# Editing a minibinder against a PKHD-type hydroxylase

Target, a PKHD-type hydroxylase from Pseudomonadota: MAFLIENAIDNHSLLAIQDAVADSSLYQDGKLTAGKSARQVKQNLQADPEAAAILGVKQKIETALASHPLLKRAVYPQRFAKIIISRYQPGMEYGAHIDEACIDNTRTDIAFTLFLSDPDTYSGGELEIHKSDGIEQIKLPAGSAYVYSADTIHRVTPVTAGERFAAIGWIQSKIRLAAHRQTLFDLSQALELLPRNEQNTAARLNILKVKSNLERLWCD

Starting binder, 94 residues: GDDTSSSYRRLRYRYMMRRNDDDDDDDNDEEIAILIQVVISLLQLARSADDDEARILADFAEELLDILFEMVDDNDRDMRRELRDMRRRLRRFQ

Predicted starting complex, target first:
């Protein structure tokens, strides 16, 4: 399961975040936080996670995503593991890798990339997801997020002009298995689409009954 | 197996492609396709679960099939035959 959250951050907050993350003095070598295999292919910069400006940015991002209706229905978020602010300059890339299964004692069920640079301000820098049925390239407007399963191989293609800023994070779900999350999401979509009228009252209640009881069966 | 999953994917796709504007039943075509996919998913999950969980999943899938039989046109012989086939397969776990 993967999905887009358009305008995940309101415009005022986005502008404040963009200004805060642009400070070059905040950044250090991105390899410092990479696992062994990822370190060999990681060529980027990462903001100091303890900087006051960065702590504020991370809190705003977490609050906005955790409250988002689509993320609630699709992810069943329990807690956020880590949020990293990444920066790519021309010549930088992140080669194909898979994320660590556990970060800060938290299982990484879901990954997200919140784009902080508009796509017309830099060249390259696509998030590339390697699925069993092909490769998907993602490059979203600033303030939009892509949310995807952390169990996939992915990369950031080389940046060849401009700078790519993004927030990267991980979420532990209340529902451990991706197949279970997909089934629950499909039930929620059926409820969203089925008209709320007298004819459908019994059907809607029975769908909700099934969904709620599957949640009881599958929730950690 | 794979043959069952492929058959049901084609069924879901075929139903979605038959969306017409004749009456109120056309407004539910997407919901029907989604519910069919959920029944298929529950059938697949039941095959890999232990006996008790498989029975529970099959019971829930049958509840969704009952809803589907009420939503699908009585004259849609092909769809109703496929729903009966799904019900028969679910009963293996019950």
């Amino acid at each position: 399961m993967a999905f887009l959250i358009e305008n995940a951050i309101d415009n005022h907050s986005l502008l404040a975040i963009q200004d805060a993350v642009a400070d070059s003095s905040l950044y250090q070598d991105g390899k410092l936080t990479a696992g062994k295999s990822a370190r060999q292919v990681k060529q980027n910069l990462q903001a100091d996670p303890e900087a006051a400006a960065i702590l504020g940015v991370k809190q705003k991002i977490e609050t906005a995503l955790a409250s988002h209706p689509l993320l609630k229905r699709a992810v069943y978020p329990q807690r956020f593991a880590k949020i990293i602010i990444s920066r790519y300059q021309p010549g930088m890339e992140y080669g194909a890798h898979i994320d660590e299964a556990c970060i800060d004692n938290t299982r990484t069920d879901i990954a997200f990339t919140l784009f902080l640079s508009d796509p017309d301000t830099y060249s390259g820098g696509e998030l590339e997801i390697h699925k069993s049925d092909g490769i998907e390239q993602i490059k979203l407007p600033a303030g939009s997020a892509y949310v995807y399963s952390a169990d996939t191989i992915h990369r950031v293609t080389p940046v060849t002009a401009g700078e790519r800023f993004a927030a990267i994070g991980w979420i532990q779900s209340k529902i451990r298995l991706a197949a279970h999350r997909q089934t629950l999401f499909d039930l929620s979509q059926a409820l969203e689409l089925l008209p709320r009228n007298e004819q459908n009252t019994a059907a809607r209640l029975n769908i909700l009954k099934v969904k709620s009881n599957l949640e009881r069966l599958w929730c950690d | 197996g794979d043959d069952t999953s492929s058959s049901y994917r084609r069924l879901r796709y075929r139903y979605m492609m038959r969306r017409n504007d004749d009456d109120d039943d056309d407004d539910n075509d997407e919901e029907i396709a989604i519910l069919i996919q959920v029944v298929i998913s529950l059938l697949q999950l039941a095959r890999s679960a232990d006996d008790d969980e498989a029975r529970i999943l099959a019971d829930f899938a049958e509840e969704l099939l009952d809803i589907l039989f009420e939503m699908v046109d009585d004259n849609d012989r092909d769809m109703r035959r496929e729903l009966r086939d799904m019900r028969r397969r679910l009963r293996r776990f019950q």

The site is a mostly helical surface between target A179 and W218. Its nonpolar residues include L187, L193, L194, I207, V210 and L214, with polar D186, N206, K209 and N213 alongside. Binder helix 2 runs from target L193 and L194 to H180 and W218, while binder helix 3 lies along target N206 to L214. All structures and binding outcomes here are predictions, with nothing measured.

Each step edits the template, meaning the best design so far, and is compared with it. Edits always refer to the binder.

## Step 1: L45M

Binder L45, on helix 2, rests against target H180 and W218. With methionine here, predicted affinity increases, and L45M enters the template. M45 keeps those partners and also reaches target A179. Its flexible, unbranched side chain may fit this end of the site better than leucine does.

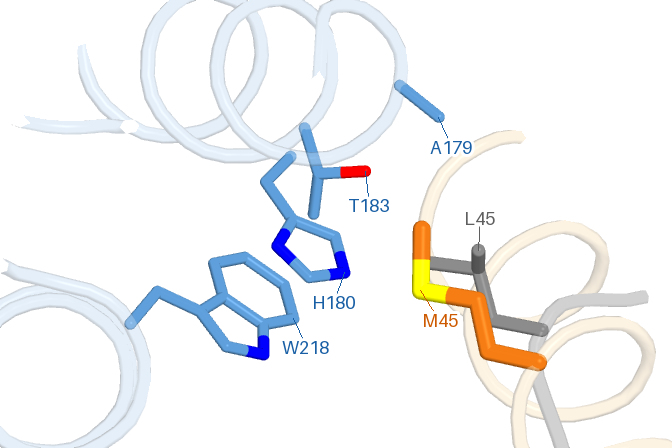
L45M beside target A179, H180, T183 and W218, with the old side chain gray, the new one orange and target residues blue. Throughout, dashed lines are the polar contacts of just the one model drawn; the text counts only contacts that most of the models share.

## Step 2: R12E

This edit reverses the charge of binder R12, a helix 1 residue with no stable target contact. It is predicted to be very harmful and is dropped. E12 has no stable contact either, so the contacts do not explain the loss. Altered electrostatics in an already acidic binder are one possibility.

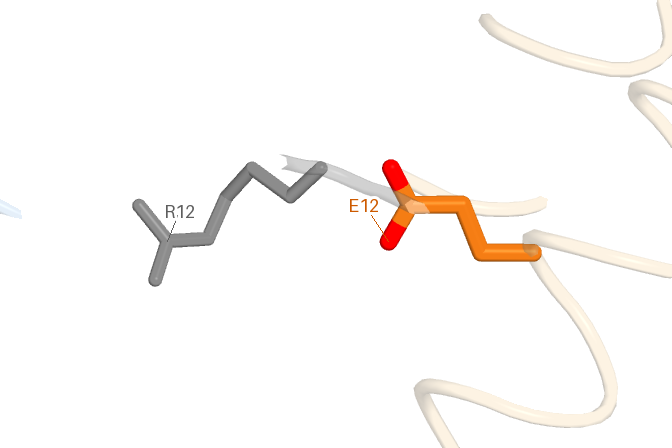
R12E, with the old binder overlaid on the new pose and no target residue near enough to draw.

## Step 3: N28M

Binder N28, on helix 2, only grazes target L194 and P195. Predicted affinity decreases with methionine, and the template keeps N28. M28 finds no lasting partner on the target, so the edit may expose a nonpolar side chain for no return.

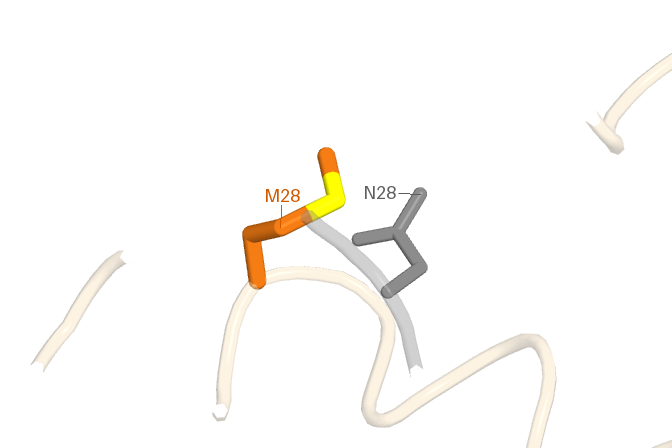
N28M, with the old binder superposed on the new pose and no target residue within drawing range.

## Step 4: R12G

Glycine removes the side chain of binder R12, which has no regular target partner. Predicted affinity is essentially unchanged, and R12 stays. G12 also lacks steady contact, while binder E31 gains a hydrogen bond to the backbone of target L194. Arginine thus seems dispensable, suggesting that the loss in step 2 comes from adding glutamate.

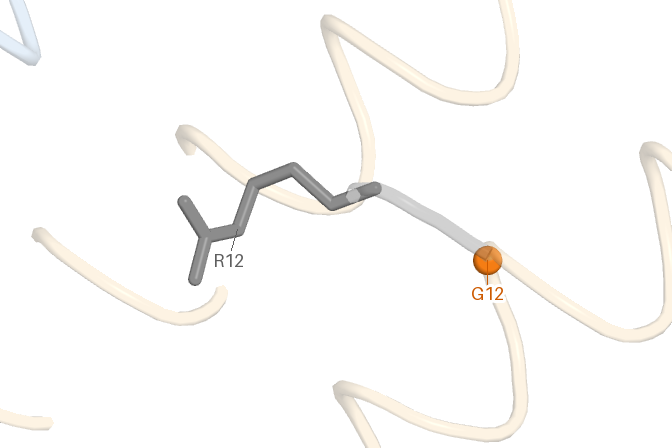
R12G, with the old binder placed on the new pose and no target residue close enough to show.

## Step 5: L64Y

Binder L64, on helix 3, sits against target L187 and V210. Tyrosine decreases predicted affinity sharply and is discarded. The variant cannot be placed on the target with confidence, so its contacts are unknown. A large ring with a hydroxyl probably fits poorly into this nonpolar space.

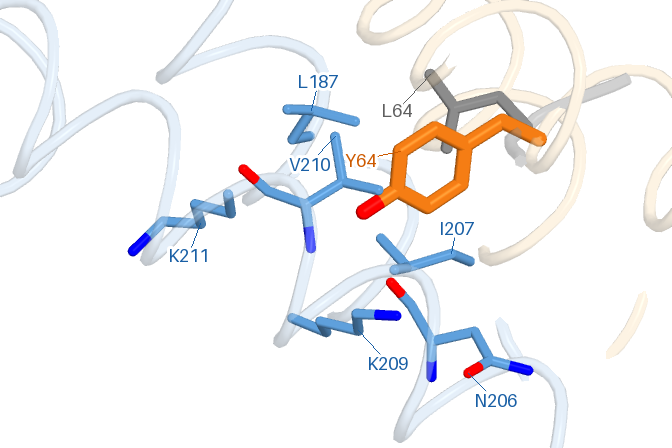
L64Y, with the variant overlaid on the earlier pose, near target L187, N206, I207, K209, V210 and K211.

## Step 6: I34G

On helix 2, binder I34 lies against target D186 and Q189. Glycine is predicted to be harmful, so I34 remains. G34 only brushes target D186, and a hydrogen bond gained between binder E31 and the target L194 backbone does not compensate. Lost packing and glycine's tendency to loosen helices are both plausible causes.

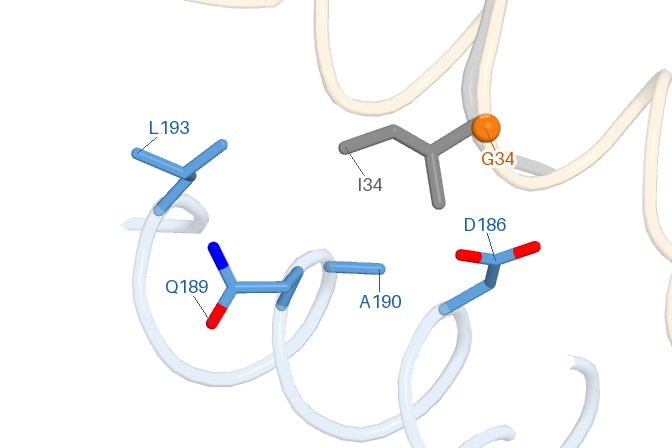
I34G beside target D186, Q189, A190 and L193.

## Step 7: F60H

Binder F60, on helix 3, contacts target V210, N213 and L214. The change to histidine is predicted to be helpful, and the template becomes L45M/F60H. H60 has the same partners, so the contacts alone do not explain the gain. A smaller, more polar ring may suit target N213 while still covering its nonpolar neighbors.

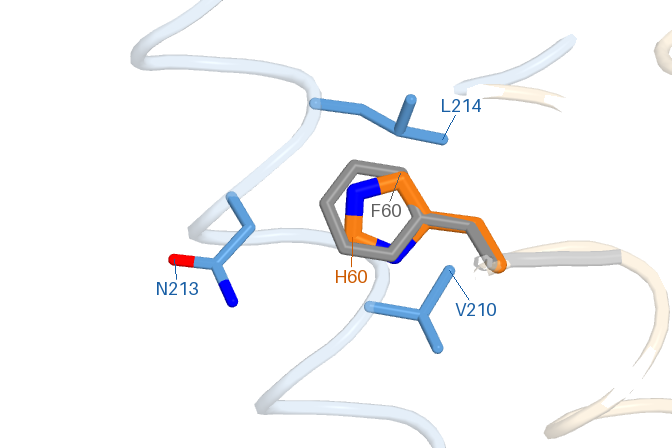
F60H beside target V210, N213 and L214.

## Step 8: H60D

Aspartate replaces binder H60, whose ring meets target V210, N213 and L214. Predicted affinity holds about level, and H60 is retained. D60 touches only target V210, while binder I67 picks up target A203. A ring therefore seems optional, and polarity may be what histidine and aspartate both offer over phenylalanine.

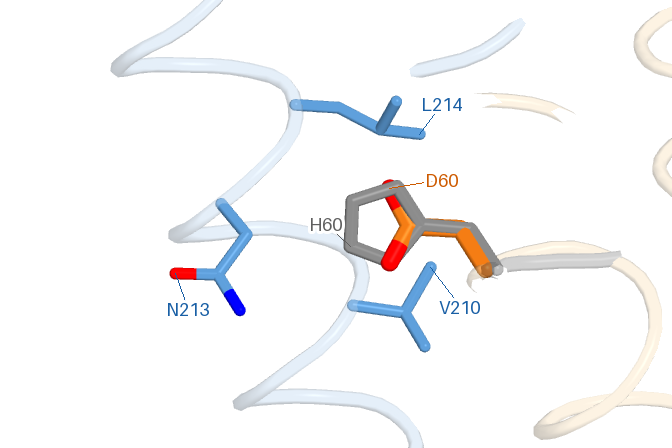
H60D with target V210, N213 and L214.

## Step 9: L42F

Binder L42, on helix 2, nestles against target L214 and W218. Phenylalanine brings a large decrease in predicted affinity and is not kept. F42 contacts target T183 and L214 but loses W218. Elsewhere, binder I56 gains target L217 and binder I67 gains target A203. Despite these additions, the rigid ring probably disturbs a close fit.

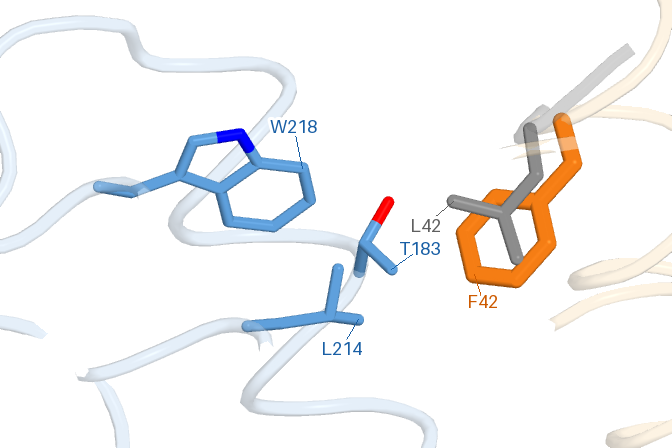
L42F among target T183, L214 and W218.

## Step 10: I56V

This edit shortens binder I56, a helix 3 residue in faint contact with target L217. It is predicted to be harmless but brings no clear gain, so the template stands. V56 touches the same residue just as lightly, suggesting that the extra carbon of isoleucine contributes little.

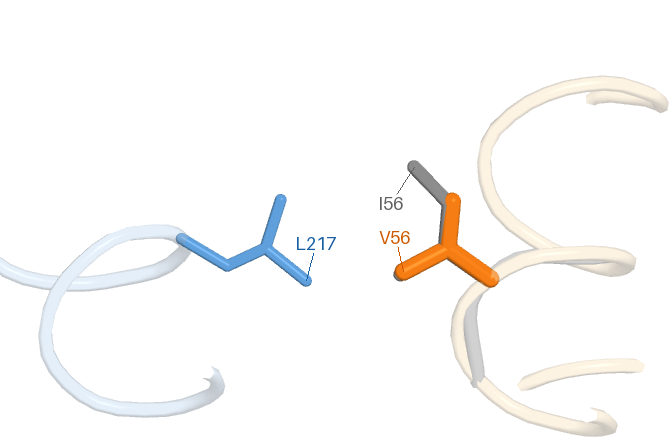
I56V next to target L217.

## Step 11: E30L

Binder E30, on helix 2, leans on target L193. With leucine, predicted affinity decreases steeply, and E30 stays. L30 has no stable target contact, and the binder shifts. Binder I34 trades target D186 for A190, L193 and L194, while binder E31 loses target L193 and binder L35 loses target A190. Glutamate may help set the alignment of the helix by marking the edge of its nonpolar face.

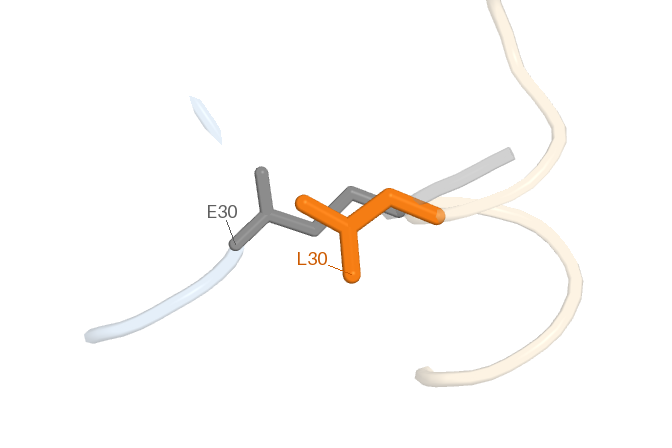
E30L, with the old binder overlaid on the new pose and no target residue near enough to appear.

## Step 12: I67L

Binder I67, on helix 3, contacts target N206 and I207. Its isomer leucine is predicted to be strongly harmful and is rejected. L67 meets target A202 and A203 instead, and binder L42 loses target L214. Since size and hydrophobicity hardly change, the position of the side chain's branch probably matters.

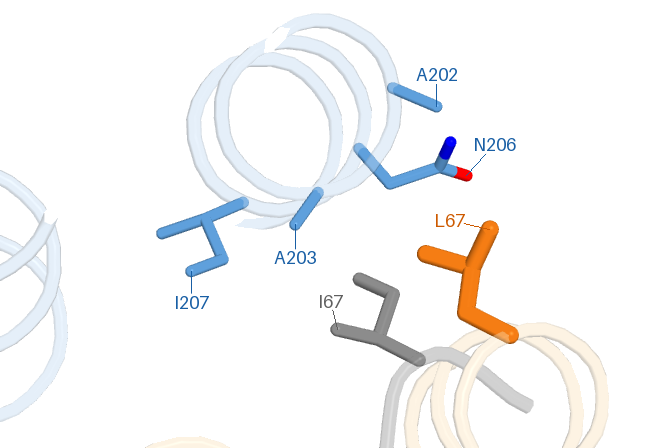
I67L beside target A202, A203, N206 and I207.

## Step 13: N28S

Serine replaces binder N28, which lightly touches target L194 and P195. Predicted affinity barely moves, and the edit is not carried forward. S28 makes no steady target contact, so that light touch appears expendable. The decrease in step 3 then more likely reflects methionine's size or nonpolar character.

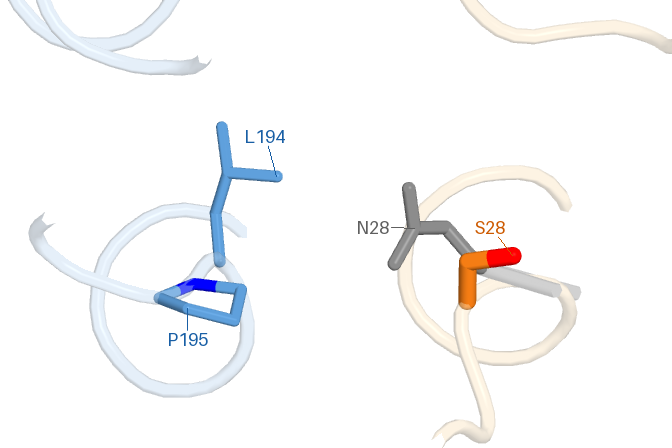
N28S near target L194 and P195.

## Step 14: L57F

Binder L57, on helix 3, makes only glancing contact with target L214, L217 and W218. Predicted affinity decreases greatly with phenylalanine, leaving the template as it is. No reliable pose emerges for the variant. There may be too little room for a ring, either against the target or between the binder's helices.

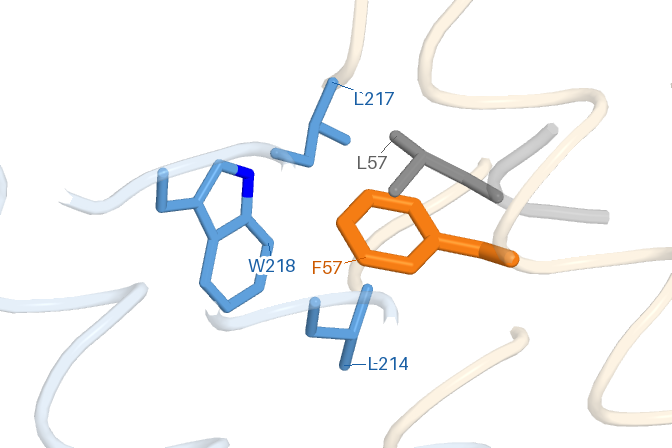
L57F with target L214, L217 and W218.

## Step 15: L57K

Lysine puts a charge at binder L57, on the fringe of target L214, L217 and W218. The edit is predicted to be very harmful, and L57 is retained. The binder changes pose, with K57 making no lasting target contact. Together with step 14, this suggests that the position needs both moderate size and nonpolar character.

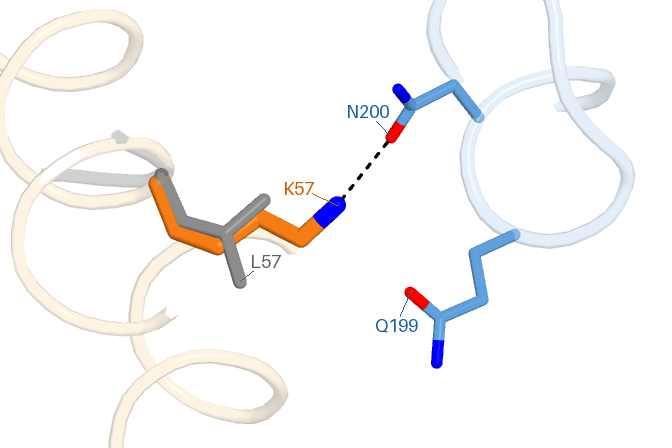
L57K, with the old binder overlaid on the new pose, near target Q199 and N200.

## Step 16: I67K

Binder I67, which rests on target N206 and I207, becomes lysine. The result is a large decrease in predicted affinity, and the edit is dropped. The pose is too uncertain to assign contacts. Both lysine and leucine lack isoleucine's branch near the backbone, and burying a charge could add a further cost.

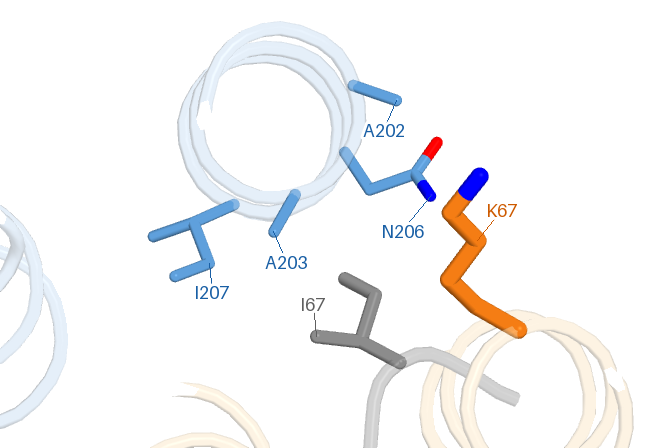
I67K with target A202, A203, N206 and I207.

## Step 17: E31V

Binder E31, on helix 2, lies against target L193 and L194. Valine increases predicted affinity and joins L45M/F60H in the template. V31 contacts the same leucines, probably matching them better than a charged group does. Its side chain cannot form the hydrogen bond that E31 makes in some earlier models, so that bond appears unnecessary.

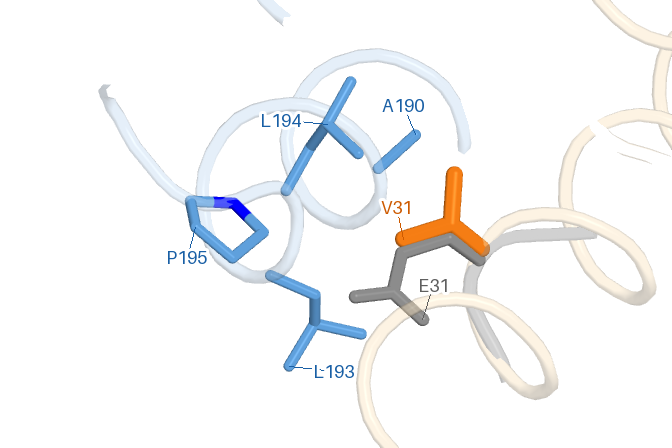
E31V beside target A190, L193, L194 and P195.

## Step 18: V38F

Binder V38, midway along helix 2, contacts target D186 and L187. Phenylalanine is predicted to be harmful, and V38 stays. F38 reaches target T183, L187, V210 and L214, and binder L64 gains target I207. However, binder L35 loses target I207, and binder L42 loses target L214 and W218. The ring seems to make its contacts by displacing its neighbors.

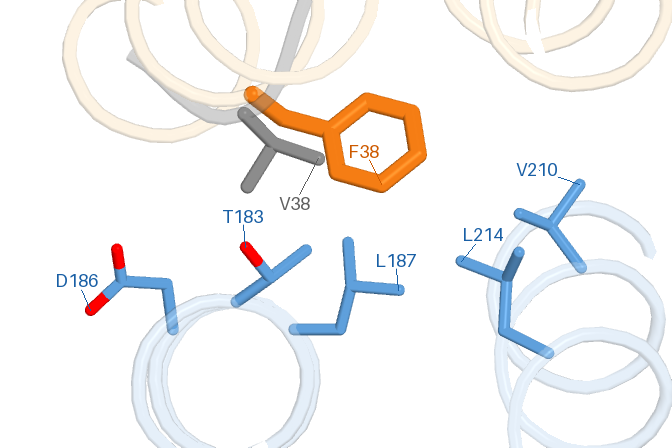
V38F among target T183, D186, L187, V210 and L214.

## The resulting design

The best design is E31V/L45M/F60H. Its predicted affinity is far higher than that of the starting binder, and its interface is modelled with confidence.

Final binder: GDDTSSSYRRLRYRYMMRRNDDDDDDDNDEVIAILIQVVISLLQMARSADDDEARILADHAEELLDILFEMVDDNDRDMRRELRDMRRRLRRFQ

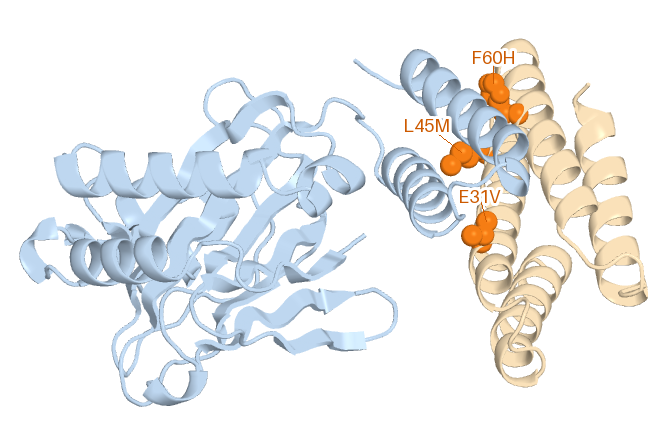
The whole final complex, with the target pale blue, the binder pale orange and the side chains changed by E31V/L45M/F60H as orange spheres.

## What this target wants

The predictions favor a stripe of aliphatic side chains along binder helix 2. At one end, binder V31 covers target L193 and L194. In the middle, binder I34, L35 and V38 span target D186, L187, Q189, A190 and I207. At the other end, binder L42 meets target L214 and W218, and flexible binder M45 reaches target A179, H180 and W218.

On binder helix 3, the models favor L57 by target W218, L64 against target L187 and V210, and β-branched I67 at target N206. Polar residues have a place too: binder position 60 does well with histidine or aspartate, and binder E30 appears to help hold the pose. Binder E63 forms a salt bridge with target K209, although neither it nor binder L35 is tested by an edit.

The predictions disfavor aromatic rings at binder positions 38, 42, 57 and 64, lysine at 57 or 67, glycine at 34, and leucine at 30 or 67. Away from the main contacts, they also disfavor methionine at binder position 28 and glutamate at 12. Overall, they reward preserving the shapes of the central side chains while matching those around them to the nearby target surface.